# Editing a minibinder against SecB

The target is the bacterial preprotein translocase subunit SecB.

Target sequence: MTLLRIRADETDVPVVPSDVAMIIGATEPIEVRLDEVHAGPVAAAAAEMQVKFERGQPGFAYVEERDVLMVRLEHKVSCFTADEPESATNVHMQHIVAFQVLHELEVSAAAIGAFIETNAYFIAYPYVRQSITQFTAALGLPPVVLGFMKRDEWPFQEEDGQDDSPKRNADAGSAADKAALELSK

Starting binder: SKYKFIEIEMLLLLIKIVREIAKEKGMTIKEAAELLEKMVEENADGEDNPELKYFFNFKYEEQ

In silico complex, binder last:
Amino acid sequence: MTLLRIRADETDVPVVPSDVAMIIGATEPIEVRLDEVHAGPVAAAAAEMQVKFERGQPGFAYVEERDVLMVRLEHKVSCFTADEPESATNVHMQHIVAFQVLHELEVSAAAIGAFIETNAYFIAYPYVRQSITQFTAALGLPPVVLGFMKRDEWPFQEEDGQDDSPKRNADAGSAADKAALELSK
Amino acid sequence: SKYKFIEIEMLLLLIKIVREIAKEKGMTIKEAAELLEKMVEENADGEDNPELKYFFNFKYEEQ
Repeated sequence: MTLLRIRADETDVPVVPSDVAMIIGATEPIEVRLDEVHAGPVAAAAAEMQVKFERGQPGFAYVEERDVLMVRLEHKVSCFTADEPESATNVHMQHIVAFQVLHELEVSAAAIGAFIETNAYFIAYPYVRQSITQFTAALGLPPVVLGFMKRDEWPFQEEDGQDDSPKRNADAGSAADKAALELSK
Repeated sequence: SKYKFIEIEMLLLLIKIVREIAKEKGMTIKEAAELLEKMVEENADGEDNPELKYFFNFKYEEQ
């Protein structure tokens, strides 16, 4: 018997604070870790460097046998010069934040999304900061250090409509779109 | 990672599609999800997609 159930009946209804509070009250954070990193190439020495901070779409998984809610957070740091913006050095990281589900929980997918935005990112932030500093230094870049997390200002921007796991997500979206089109005929 | 993840935006999109199917065909959310799974399999050209399999195995509230 699985403790988490996703309510599918009202995807357009705004998430209210009590929806997120239900998730907080039913869960406990148990782990944060760096799961994957892809970094390179080693930076060419340059006079002036620019840094771009991007985040991917958060991922969700549920481990039924342990009742663990897993959140995958993707971040990308690009360092480049105005002279050669296409020759950027990138650090692309995936962190996992794991939550133990403590009792029965029935919520919408939108509420889970809101929980991730208001809780998982805050929990992960020090680990993301450390990973960025570590890997930018390893690639010969000046240290990139994230500032304090502020509620109304996020250092990361959304990626331009694309997940860096392109085959899986592209295939999933395309197959679902084709199936939906067939059913609407 | 050894875990199968679904992006939250993809999860929301698939749920919306399932709701529309259920509404148009007069079936439950679970039945609509099973129908969508069958149609996705017919269009996948034998390709295994772990993210879609994970979506279809979620525990959804019945309508």

All structures and outcomes here come from computation, and none was measured experimentally.

## 1. Binder positions 5 and 58

What happens with F5->W and F58->N? The variant is far inferior to the start by the score. Binder F5, on the strand, originally nestles among target G59, F60, A61, M70, R72 and I96, while loop residue F58 meets target I6 and F60. The variant has no reliable placement; crowding at 5 or lost hydrophobic surface at 58 could be responsible.

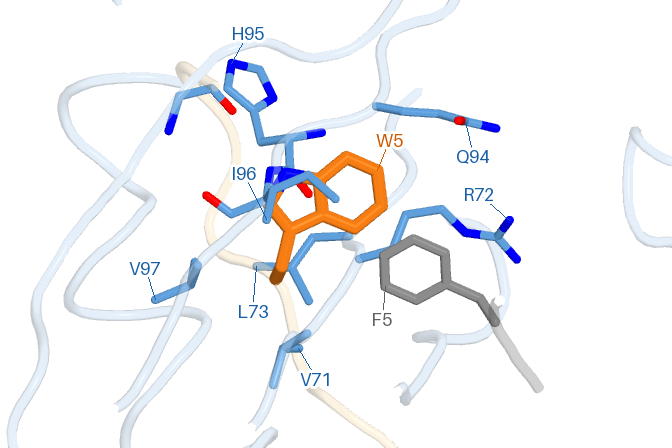
F5->W overlaid on the earlier pose near target R72 and I96, with the old side chain gray, the new orange and target residues blue. Only one of the repeated predictions is pictured each time, with dashes for its possible hydrogen bonds; the text goes by what most predictions agree on, which may be fewer bonds.

## 2. Binder positions 7 and 58

How do E7->L and F58->I fare? They are predicted to impair binding greatly. Leucine cannot make the hydrogen bond from strand residue E7 to target N169, and isoleucine offers target I6 and F60 no ring. Either might matter, but the new contacts are uncertain.

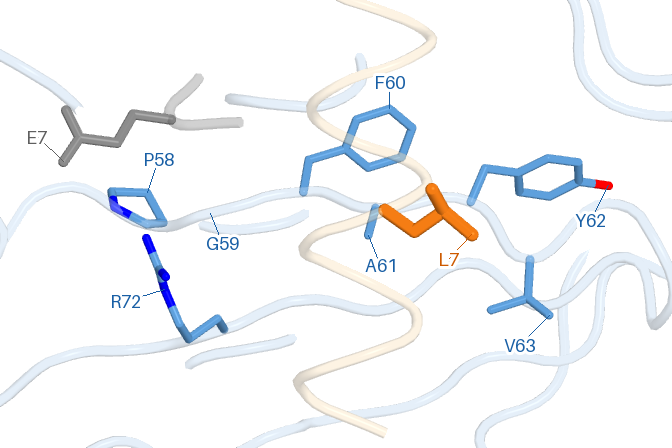
E7->L overlaid on the earlier pose near target P58, G59 and F60.

## 3. Binder positions 7 and 12

And E7->S with L12->K? Predicted affinity is about the same. Serine keeps target Q57 but loses N169, while lysine, on the first helix, keeps target A110 but loses A109. The bond to N169 therefore looks dispensable. The start remains the current lead.

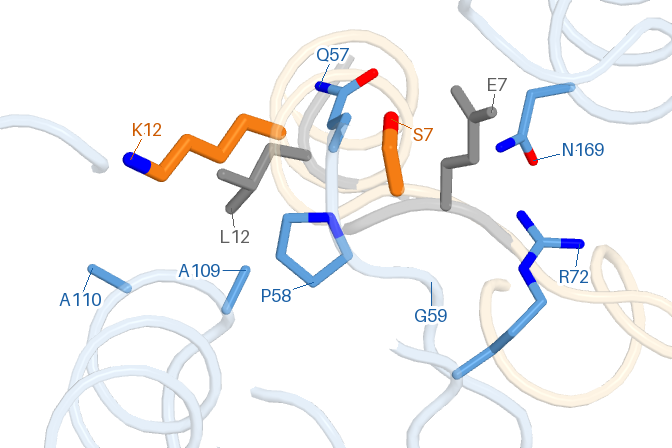
E7->S and L12->K with target Q57, A109, A110 and N169.

## 4. Binder positions 5 and 43

What follows from F5->Y and N43->I? The pair is computed to be highly unfavorable. Binder N43, on the second helix, only grazed target A179. Tyrosine's hydroxyl may fit poorly in the largely nonpolar site of binder F5, though no dependable structure confirms this.

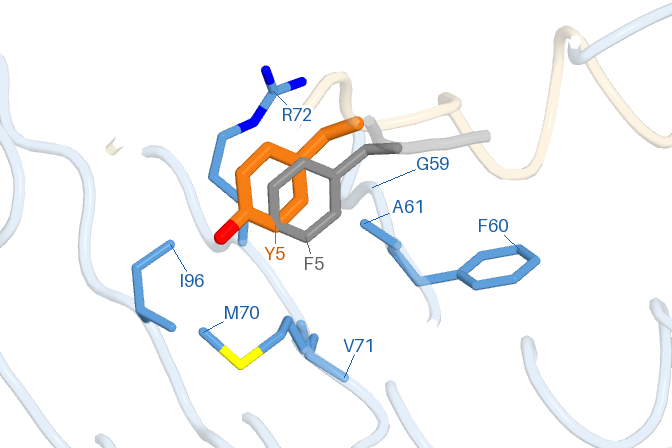
F5->Y among target F60, M70, R72 and I96.

## 5. Binder positions 3 and 43

Where do Y3->S and N43->H leave the design? Predicted affinity is much lower. Binder Y3, in the opening loop, lay against target V63 and M70, which serine is probably too small to cover. The new arrangement is uncertain, and histidine may contribute too.

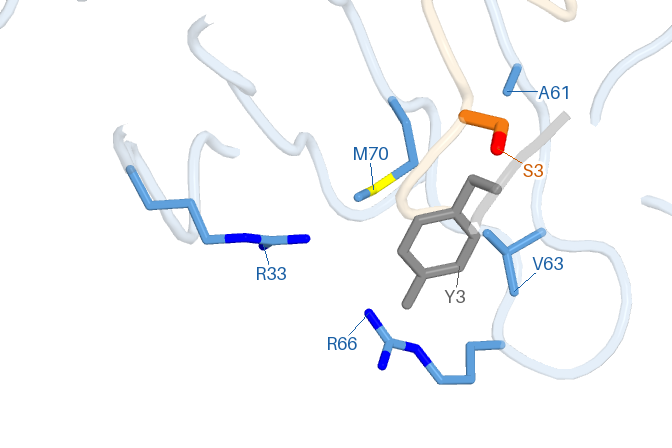
Y3->S overlaid on the earlier pose beside target V63 and M70.

## 6. Binder positions 6 and 7

What about I6->W and E7->K, both on the strand? They are predicted to destabilize the complex. Binder I6 touched target F60 and paired with its backbone. Added bulk and a reversed charge next door might disturb that pairing, but the variant cannot be placed with confidence.

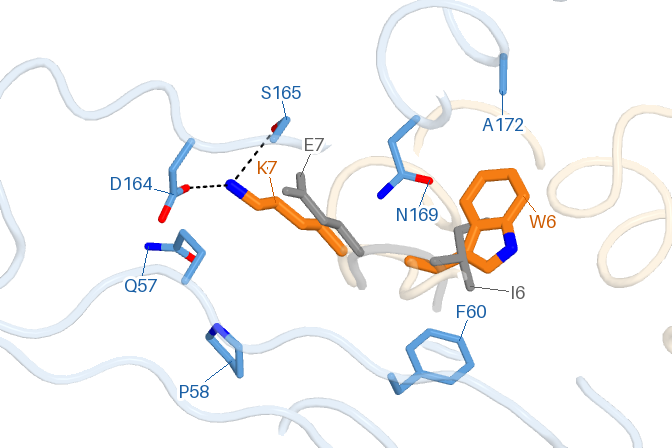
I6->W and E7->K with target Q57, F60 and N169.

## 7. Binder positions 5 and 25

What do F5->V and K25->F do? By the score, the variant is far inferior. Valine probably underfills the site of binder F5, and phenylalanine cannot reproduce the hydrogen bond from K25, on the first helix, to the backbone of target L183. Neither new side chain has a trustworthy position.

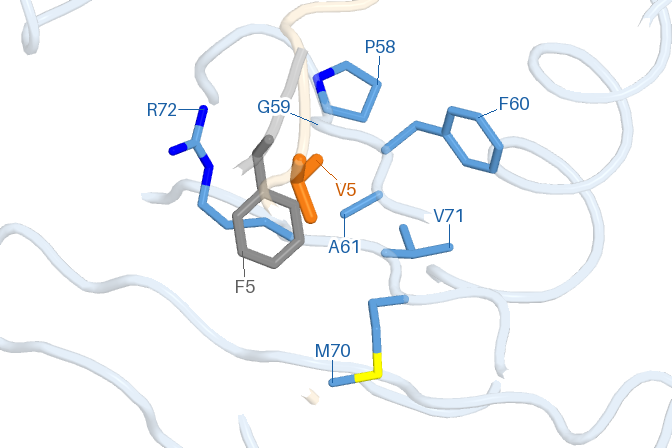
F5->V overlaid on the earlier pose near target F60, M70 and R72.

## 8. Binder positions 11 and 60

How does the complex respond to L11->F and Y60->W? Predicted affinity is much higher, and this variant becomes the current lead. On the first helix, F11 keeps leucine's contacts with target F60 and A109 and also reaches target I6. In the final loop, W60 rests on target A8, whereas tyrosine only brushed target R5 and I6. Both edits plausibly bury more hydrophobic surface.

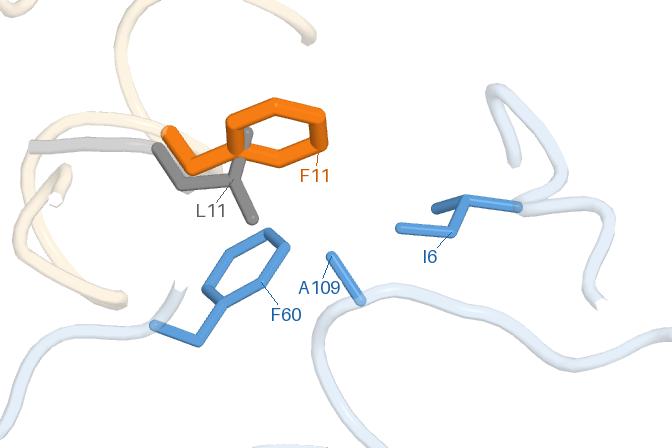
L11->F with target I6, F60 and A109.

## 9. Binder positions 11 and 25

What comes of F11->L with K25->L? The combination is computed to be unfavorable. Binder L11 holds target A109 but loses I6 and F60, and position 25 gives up a faint contact with target L183. This suggests the ring matters, without isolating it.

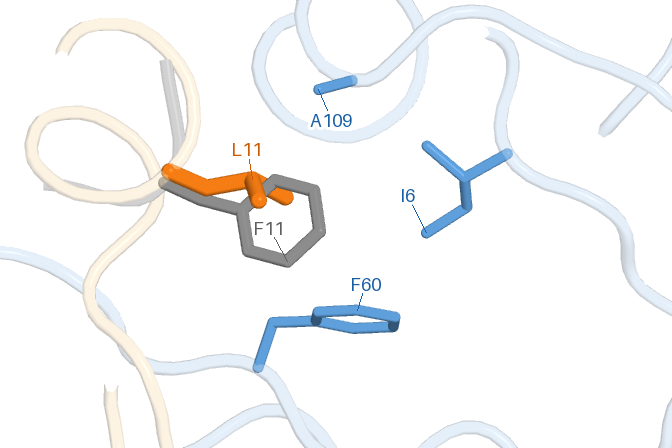
F11->L beside target I6, F60 and A109.

## 10. Binder positions 9 and 21

What would you expect from E9->L and I21->W on the first helix? They are predicted to destabilize the complex severely. Binder E9 scarcely met target Q57, while I21 leaned on target L183. Tryptophan may be too bulky there, although the variant's contacts are unresolved.

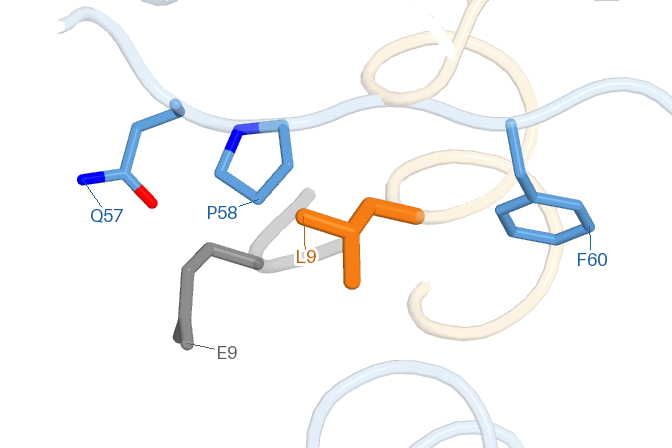
E9->L overlaid on the earlier pose near target Q57, P58 and F60.

## 11. Binder positions 6 and 43

How about I6->L and N43->G? Predicted affinity is far lower. Binder L6 keeps the backbone bond to target F60 but stops packing against it, and binder L35 and M39 lose target L183. Isoleucine's branching may suit the strand better, and glycine may loosen the second helix.

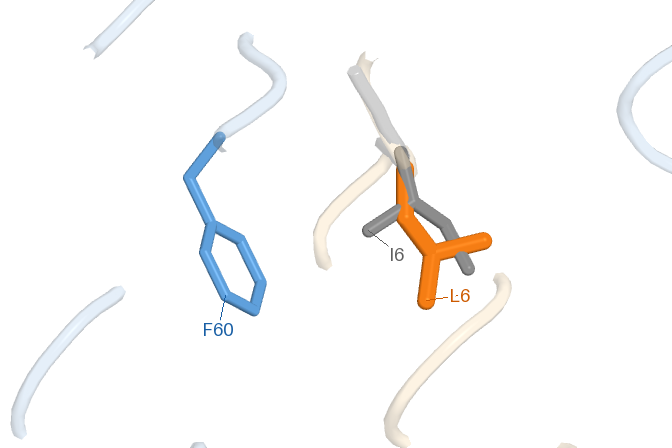
I6->L next to target F60.

## 12. Binder positions 7 and 40

What is the effect of E7->S with V40->I? The variant ties with the current lead by the score and is not kept. Serine loses a salt bridge to target R168 and most contact with Q57. On the second helix, isoleucine adds target A176 to valine's contact with A179. These changes may cancel, or each may matter little.

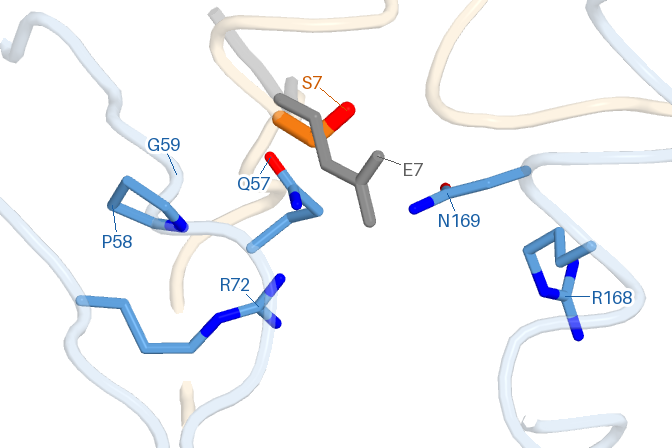
E7->S with target Q57, R168 and N169.

## 13. Binder positions 45 and 60

What do the loop edits D45->L and W60->L bring? They are predicted to improve binding greatly, and both enter the current lead. Binder D45 had no stable partner, whereas L45 lies against target E182; removing a negative charge near that glutamate may help. Binder L60 keeps target A8 and adds I6, and neighboring E61 regains a backbone bond to target I6. The smaller side chain perhaps lets this loop settle closer.

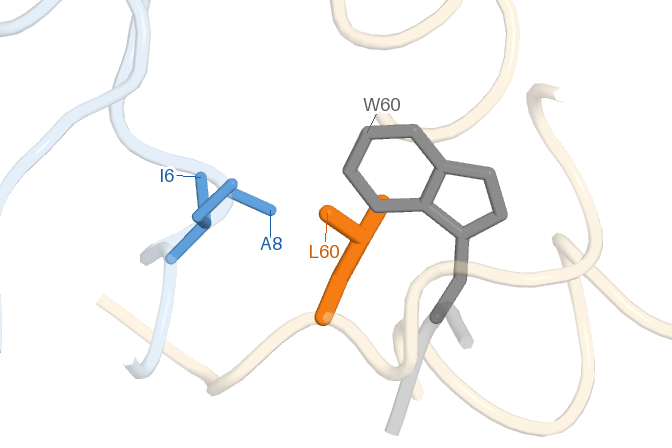
W60->L with target I6 and A8.

## 14. Binder positions 11 and 19

Where does F11->L with R19->L land? It is far inferior by the score. Binder L11 again misses target I6, though it retains F60 and A109. Along the same helix, R19 hydrogen-bonded to the backbone of target A8 and touched acidic D9 and E10; leucine merely touches A8. Both losses could count.

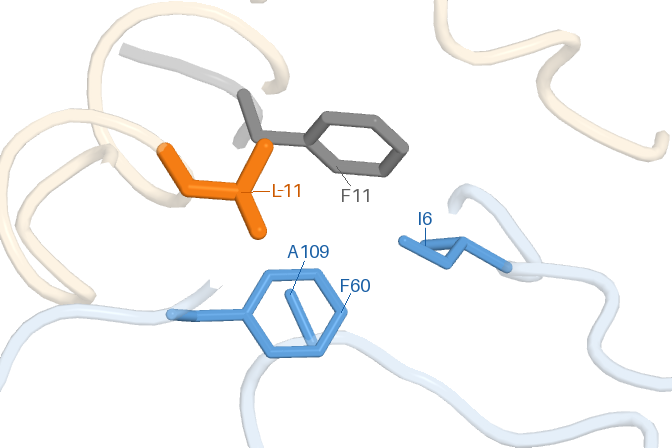
F11->L among target I6, F60 and A109.

## 15. Binder positions 12 and 61

And L12->Y with E61->V? Predicted affinity is essentially unchanged, so neither is kept. Tyrosine meets target T11, A109 and A110, as leucine did. Valine loses a salt bridge to target R5 but removes a like charge near target E106, possibly an even trade. Its backbone bonds to target I6 and A8 persist.

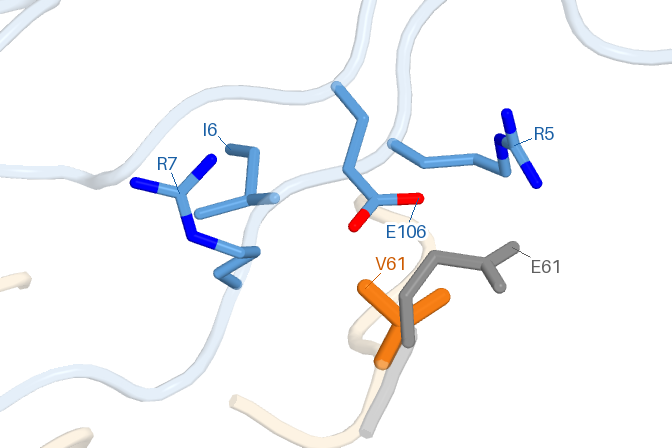
E61->V with target R5, I6, R7 and E106.

## 16. Binder positions 9 and 63

How do E9->R and Q63->L compare? They are computed to be roughly neutral, and the current lead stands. Arginine firms up a glancing contact with target Q57, and the terminal leucine does likewise with target R7. The contacts do not explain why no gain follows.

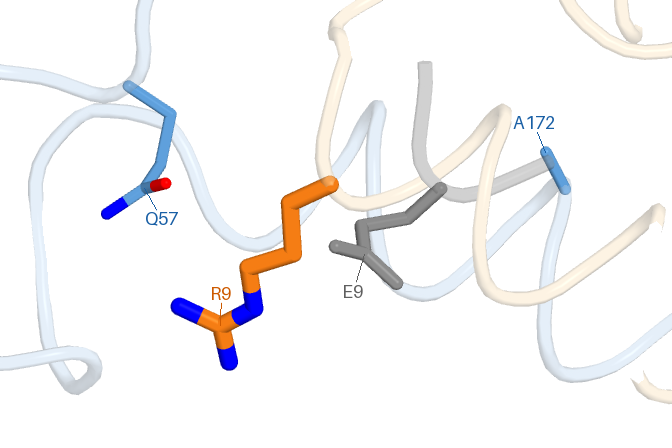
E9->R with target Q57 and A172.

## 17. Binder positions 9 and 60

What results from E9->Q and L60->K? The pair is predicted to impair binding sharply. Binder E9 only skimmed target Q57, whereas L60 sat against nonpolar target I6 and A8. A charge on that patch seems the likelier cause, but no reliable structure settles it.

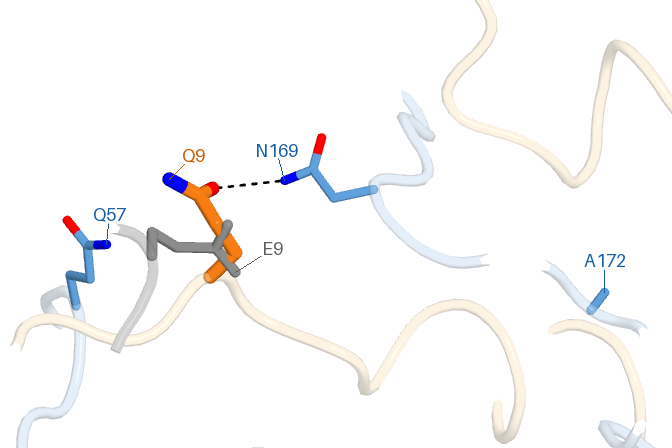
E9->Q with target Q57, N169 and A172.

## 18. Binder positions 6 and 54

What happens with I6->Y and Y54->G? The variant is computed to be strongly unfavorable. Binder Y54, on the third helix, touched target A61 and hydrogen-bonded to the backbone of Y62, using a side chain glycine lacks. Tyrosine at 6 may also fit poorly against target F60, though the new geometry is uncertain.

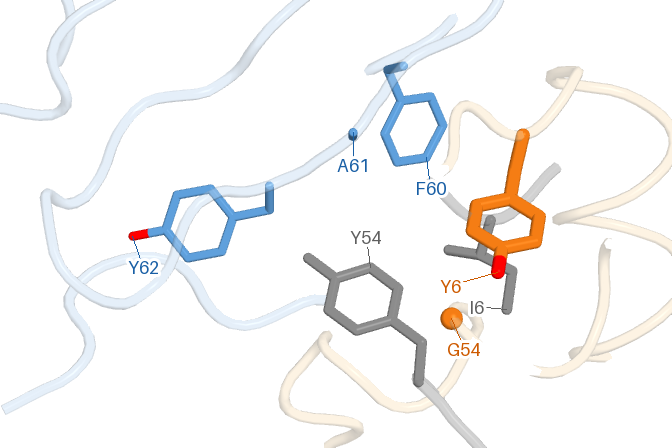
I6->Y and Y54->G with target F60, A61 and Y62.

## What SecB wants from a binder

The best design is variant 13, far superior to the start by the score. Its net edits are L11->F, D45->L and Y60->L.

Final binder: SKYKFIEIEMFLLLIKIVREIAKEKGMTIKEAAELLEKMVEENALGEDNPELKYFFNFKLEEQ

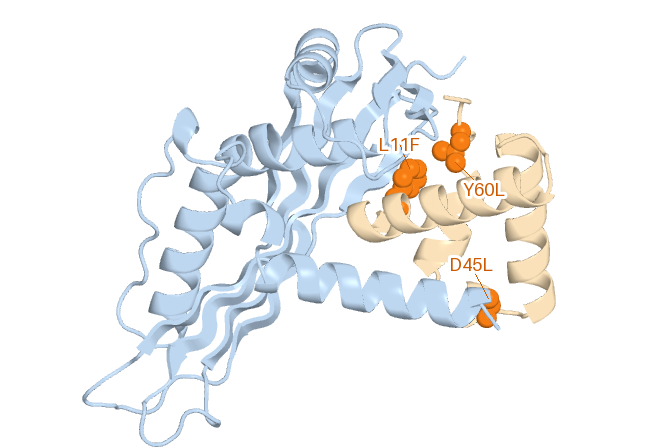
The final complex, with the target pale blue, the binder pale orange and side chains that differ from the start as orange spheres.

The predictions favor hydrophobic cover for target I6, A8 and F60, supported by backbone hydrogen bonds from binder positions 6, 8 and 61. On the binder, they favor phenylalanine at 5 and 11, isoleucine at 6, and leucine at 45 and 60. They also support keeping aromatic Y3, Y54 and F58, along with R19 beside the target's acidic loop. Binder positions 7, 9, 12 and 61 tolerate some substitutions.

The predictions argue against resizing binder F5, replacing I6, shrinking the other aromatic anchors or putting a charge at 60. Because every variant carries paired edits, each preference for a single position remains an inference.